The starting design was an 89-residue minibinder that laid one helix and two strands against a mostly helical face of the hydrogenase maturation factor HypA from Haliscomenobacter. All structures here were predicted, and every outcome was inferred from them without measurement.

Target sequence: MSTYFCPTTLWNFFYKNQIYKAVHELSIVLSVVDAAAQVAHENQAERIDAIELEIGALSGVELDALEFAWSEGIKRSILAQAEKKFTLIPGKAECSDCGLSFPVTTLYDPCPICNSYFVQVTEGRELKIKSITLEAV

Starting binder sequence: MLRLPDGLDLAIEIEEDERTRTLRVTFIFTDRDGNQATLVYTLSLRTGRYRLESYELAGGGRIASPAMRDRITRYAEIAAEVILKVARQ

Predicted complex (target, then binder):
């Protein structure tokens, strides 16, 4: 007997949403593979030993989805045997009215001191390759 | 809409048949000129296998080349494997 603790339609919605998120993150993985292959080519390396990504907490990237996409997307690529490190960069903003710098977890959080909505996100939107470690020769 | 290498964008539509435990997945690849390759796959949640049901082209040019067909098929297979990995948890 199969048991669902929420309606089939609602459960199906969360399920499909999780799938679409993992597939969304796949495009990031494939772009990273392409960029990494270019770096290896430019440096005449046949293997990449390690790769580090910086991923902002406000970037819209979900780490679990990225992990799933990574495991499939690196197969038969220059990154197939590379060690990976995902470094999460927390959100930070600065208030234009009072100058306070403060942590944020969502875009457009108001200033916690003066409640101004004139804040600028200064960190947490990163999505980039921090480093690539090529094979030791 | 997913931006891929080779100047391709990918749109994905998923239809689930709970009775048979399958997903019908439509991959729509569009190039910069608006030419399209549409692939339909059946994914089995029970077995973890997938099968290409159809491959249809709309337009021509580079998207219709044998080399691009191979790359598109590879992208679709990777996406199908990701979908299965998530869906079979």

Binder strand residues L2, I12 and I14 covered target I19, Y20, V23 and H24. From the binder helix, Y75, I78, V82, I83 and V86 met a largely nonpolar strip including target I19, A22, L26, L30 and F68. Each candidate was made from, and compared with, the parent sequence, meaning the best design up to that point. Residues below belong to the binder unless marked as the target's.

E18M+V86S was predicted to be neutral. M18 reached target W11, while the smaller S86 kept target I19 but let go of target Q18 and F68. The gain and loss may have cancelled, and neither replacement was kept.

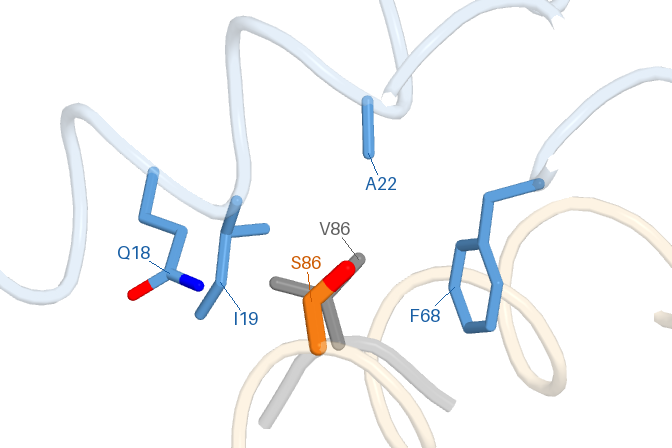
V86S beside target Q18, I19, A22 and F68, with the old side chain in gray, the new one in orange and target residues in blue. Only one of the repeated predictions is pictured each time, with dashes for its possible hydrogen bonds; the description keeps to bonds found in a majority of the models.

I14V+E81H also came out neutral in the prediction. V14 still touched target I19 but lost target Y20 and the backbone hydrogen bond to target K16. H81 stayed against target E72 without glutamate's like charge, which may have compensated.

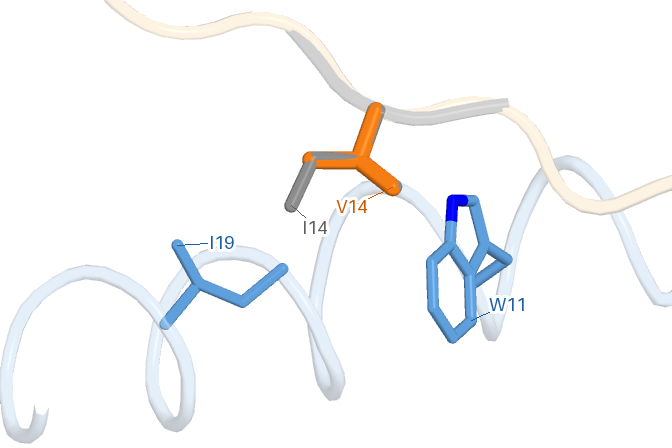
I14V with target W11 and I19, the old binder overlaid on the new pose.

For K85N+Q89L, the predicted effect was neutral. K85 had rested on target F68 and hydrogen-bonded to target S71, whereas N85 bonded to target E72. The pose shifted and L89 took over the contact with target F68, so contacts were largely exchanged.

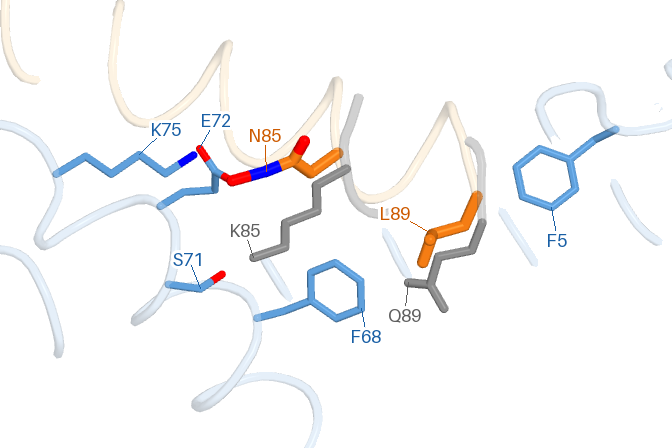
K85N+Q89L near target F68, S71, E72 and K75.

E16A+I78V was predicted to be neutral, leaving the starting design as the parent sequence. Position 16 only grazed the target before and after. V78 reached target L26 and E72 as isoleucine had, suggesting that a slightly shorter branched side chain sufficed.

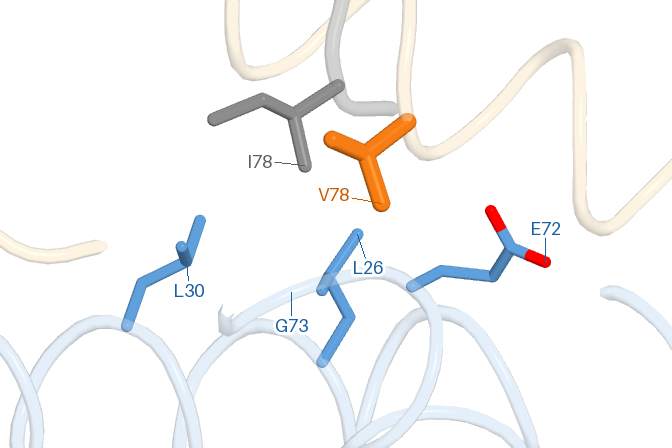
I78V among target L26, L30, E72 and G73.

L2W+E16Y was predicted to be strongly beneficial and became the parent sequence. Leucine had touched target V23 and H24, and the broad tryptophan ring extended this to target Y20 and S27. Y16 settled on target W11, where glutamate had only skimmed target N12 and Y15. The pose shifted, bringing P5 onto target D34 and letting R74 hydrogen-bond to the backbone of target K75. Either new ring could have helped by burying more surface.

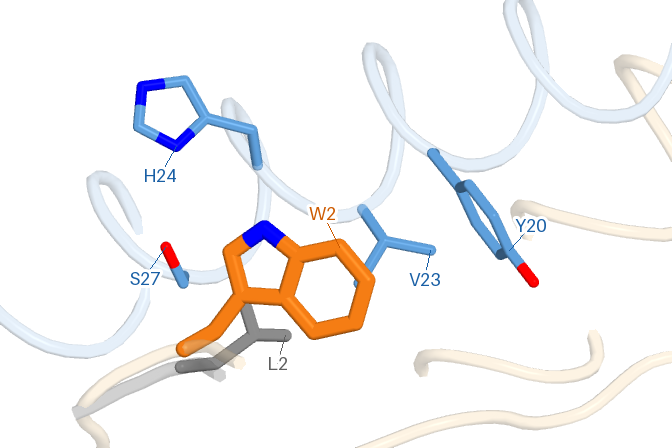
L2W against target Y20, V23, H24 and S27.

The prediction for R74D+V86F was deleterious. Although its charge complemented target R76, the short D74 hardly reached it and lost the hydrogen bond to target K75. F86 added target F68 to valine's contacts, so the cost may have come from that lost bond or from fitting in a larger ring.

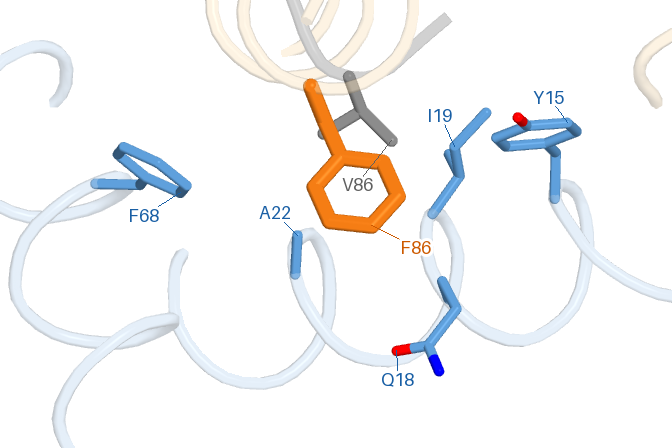
V86F with target Y15, Q18, I19, A22 and F68.

W2K+Y16E was predicted to be deleterious. K2 left the tryptophan's patch for target I28, and E16 gave up target W11. Flexible charged side chains probably stood in poorly for the aromatic packing, though their separate costs were unresolved.

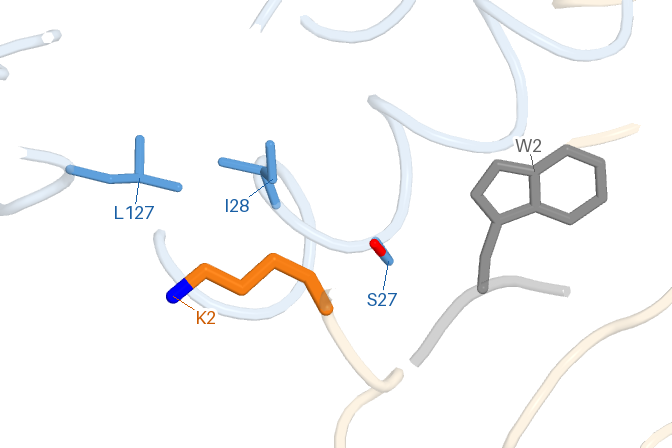
W2K near target S27, I28 and L127, the old binder overlaid on the new pose.

I14K+E18Y was strongly deleterious by prediction. I14 had nestled among target W11, I19 and Y20, and E18 had touched target P7. The candidate could not be placed reliably, so its contacts were unknown. Forcing a charge into the nonpolar surroundings of position 14 was one plausible cause.

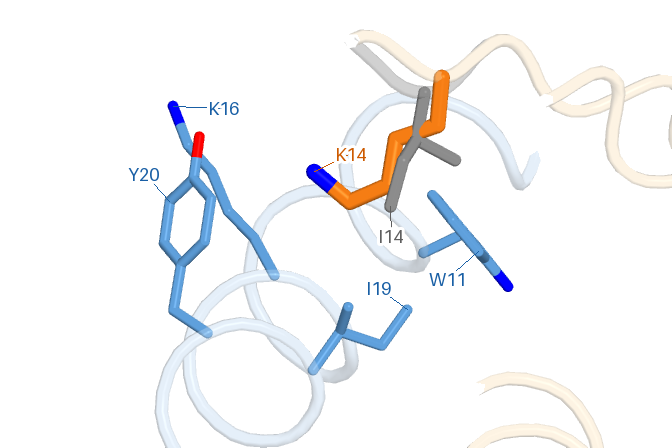
I14K with target W11, K16, I19 and Y20.

P5H+Y16M had a deleterious predicted effect. Proline had lain against target L30 and D34, whereas histidine met target S31 instead. Because M16 retained target W11, losing the compact, rigid proline seemed the likelier cause.

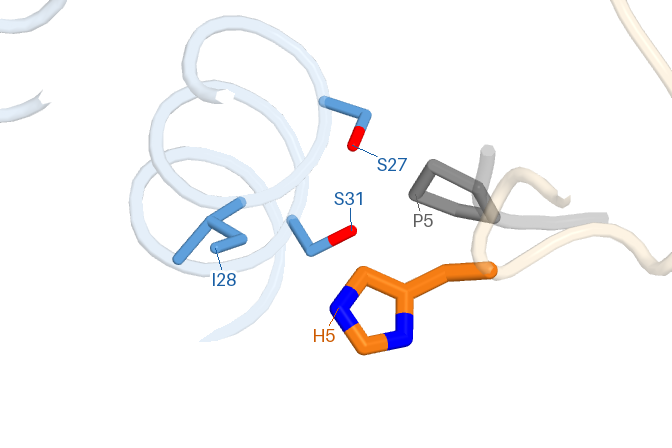
P5H near target S27, I28 and S31, the old binder overlaid on the new pose.

P5H+R74G was likewise predicted to be deleterious. H5 kept target D34 but not target L30, G74 made no lasting contact, and I14 lost its backbone hydrogen bond to target K16. Glycine may also have loosened the binder helix.

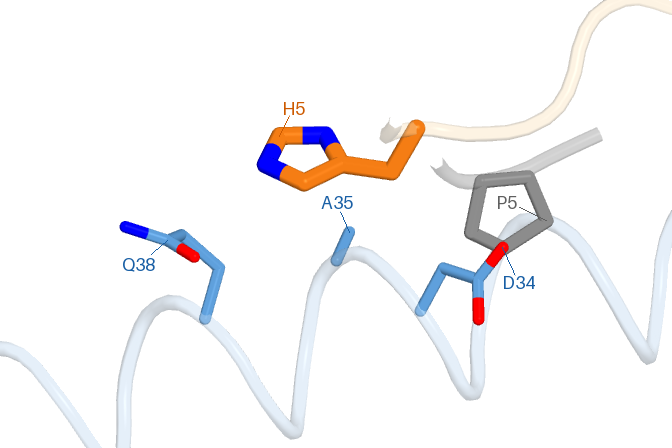
P5H near target D34, A35 and Q38, the old binder overlaid on the new pose.

With P5M+Y16N, the prediction was again deleterious. M5 traded target L30 for target S31, and N16 lost target W11. W2 also slipped off target V23 and S27, suggesting that the disturbance spread along the first strand.

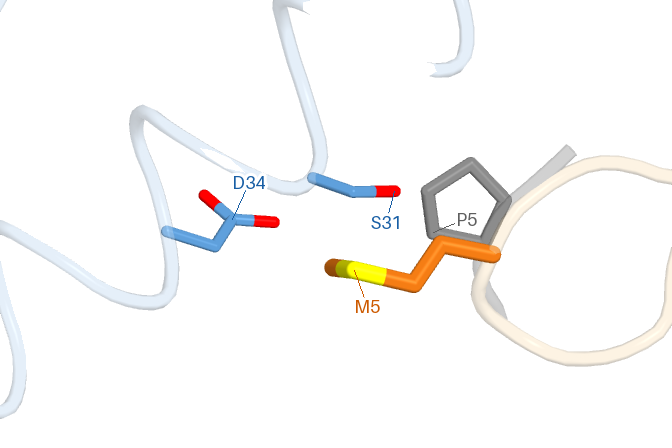
P5M near target S31 and D34, the old binder overlaid on the new pose.

Y75V+V86L was predicted to be deleterious. V75 still met target L30, while L86 exchanged target Q18 for target F68. The damage may have been indirect, since V82 lost target A22 and L26, and W2 lost target S27.

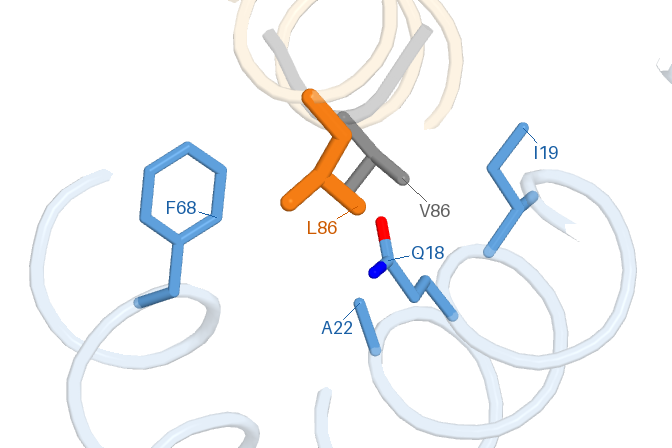
V86L among target Q18, I19, A22 and F68.

Y16E+R74Y, predicted to be beneficial, was carried forward as the parent sequence. Position 16 returned to glutamate and lost target W11, so that contact appeared dispensable. Y74 only brushed the target, but it removed a positive charge beside target R76, which now formed a salt bridge with binder E77. Relief of repulsion may have outweighed the lost packing and the lost hydrogen bond to target K75.

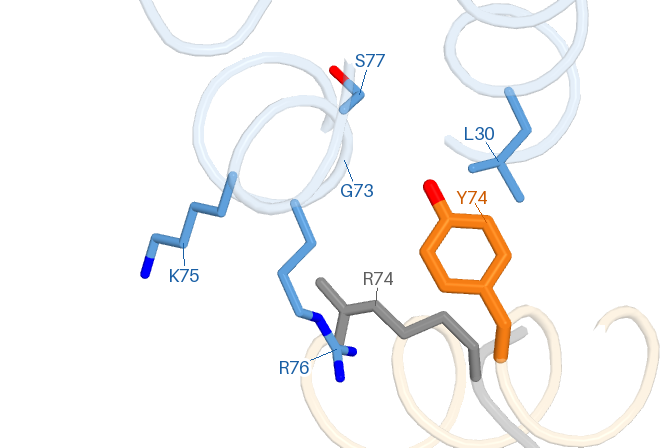
R74Y near target L30, G73, K75, R76 and S77.

W2A+I12A registered as deleterious in the prediction. W2 had covered target Y20, V23 and H24, and I12 had shared target V23. Both alanines made only glancing contact, probably leaving this patch poorly covered.

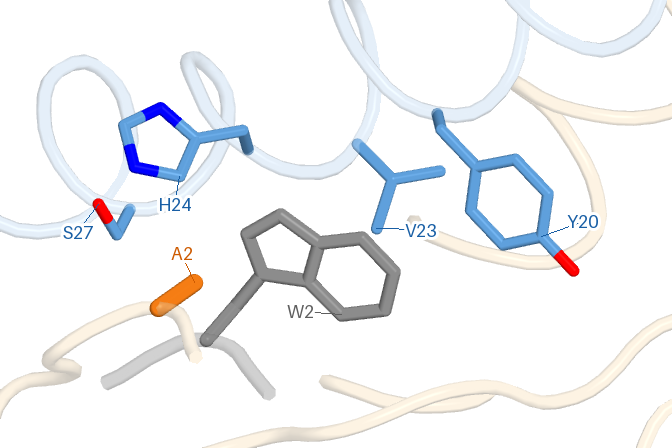
W2A facing target Y20, V23, H24 and S27.

Y74F+K85H was predicted to be beneficial and became the parent sequence. Lacking the hydroxyl, F74 lay against target K75 and R76, whose long aliphatic stems can support a ring. H85 kept target F68, shedding both a salt bridge with target E72 and a like-charge approach to target K75. Target R76 switched its salt bridge from binder E77 to D70, and I78 gained target L30 and E72. Either replacement could have driven this rearrangement.

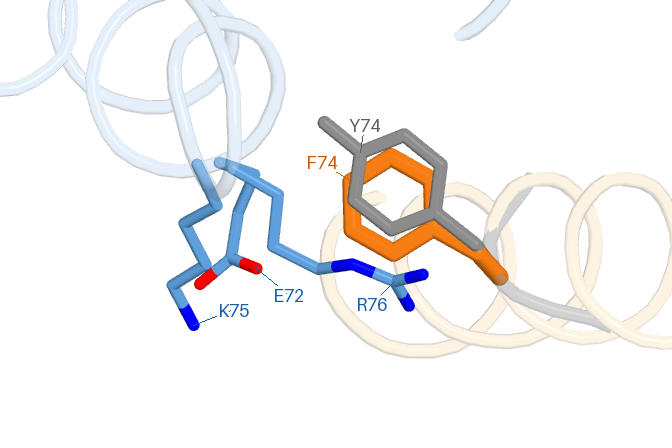
Y74F with target E72, K75 and R76, the old binder overlaid on the new pose.

A deleterious effect was predicted for W2G+I78L. Glycine gave up nearly all of the tryptophan's packing, L78 lost target L26, and the salt bridge from D70 to target R76 disappeared. The result matched the other candidates that removed W2, although leucine may have contributed.

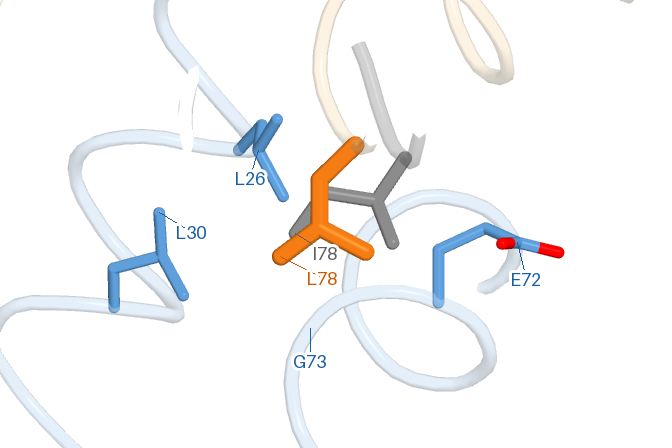
I78L among target L26, L30, E72 and G73.

E18R+Q36R was predicted to be neutral and was not kept. Position 18 stayed on the fringe near target T8, and position 36 had no persistent contact in either form, probably leaving the new charges little to act on.

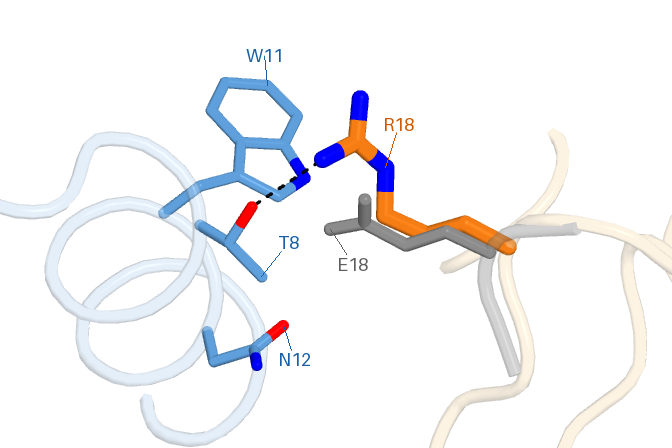
E18R near target T8, W11 and N12.

For L4F+V82E, the prediction was strongly deleterious. F4 made fuller contact with target S27 and L30, though P5 lost target D34. V82 had fitted among target A22, L26, F68 and E72. Glutamate lost target A22 and E72 and put a charge against target L26 and F68, a likely penalty despite its hydrogen bond to the backbone of target A69.

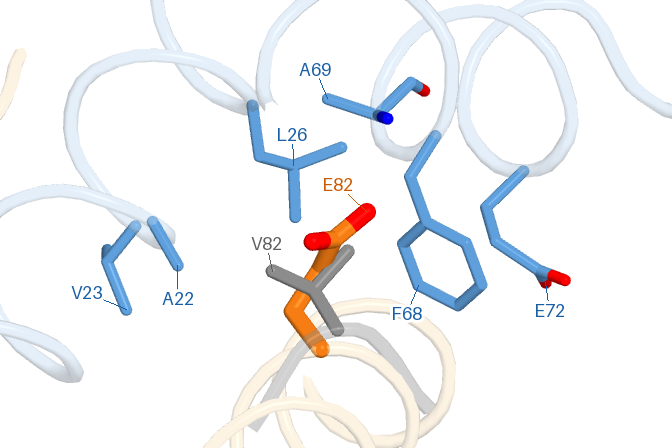
V82E among target A22, L26, F68, A69 and E72.

Y75W+V86Y was predicted to be strongly deleterious. W75 kept target L30, but Y86 moved from target I19 to target A22. I14 also lost target I19 and V82 lost target L26, as though the larger rings had wedged the surfaces apart.

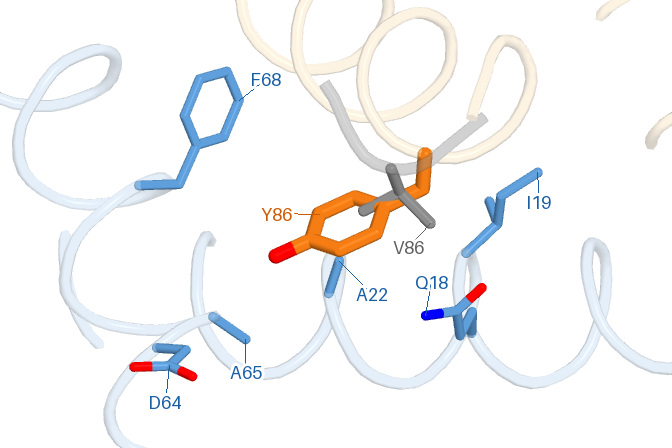
V86Y with target Q18, I19, A22 and F68.

The best design overall came from the Y74F+K85H candidate and differed from the start by L2W+R74F+K85H. Together these replacements were predicted to be strongly beneficial, and the interface was modelled with confidence.

Final binder sequence: MWRLPDGLDLAIEIEEDERTRTLRVTFIFTDRDGNQATLVYTLSLRTGRYRLESYELAGGGRIASPAMRDRITFYAEIAAEVILHVARQ

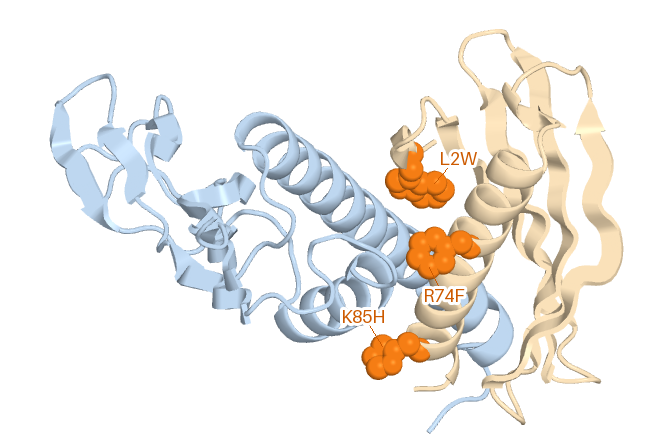
The final complex, with the target in pale blue, the binder in pale orange and side chains that differ from the start as orange spheres.

Because replacements came in pairs, preferences at single positions remained inferences. On the strands, the predictions favored tryptophan at position 2 across target Y20, V23, H24 and S27, proline at 5 against target L30 and D34, and branched nonpolar residues at 12 and 14 over target I19, Y20 and V23. On the helix, they favored keeping Y75 on target L30 and compact nonpolar side chains at 78, 82, 83 and 86 along the central strip, although serine was tolerated at 86. At the charged rim, they favored phenylalanine at 74 beside target K75 and R76, an acidic partner for target R76, and histidine at 85 on target F68.

The predictions argued against shrinking W2, replacing P5, putting charge at 14 or 82, placing glycine or aspartate at 74, and enlarging V86.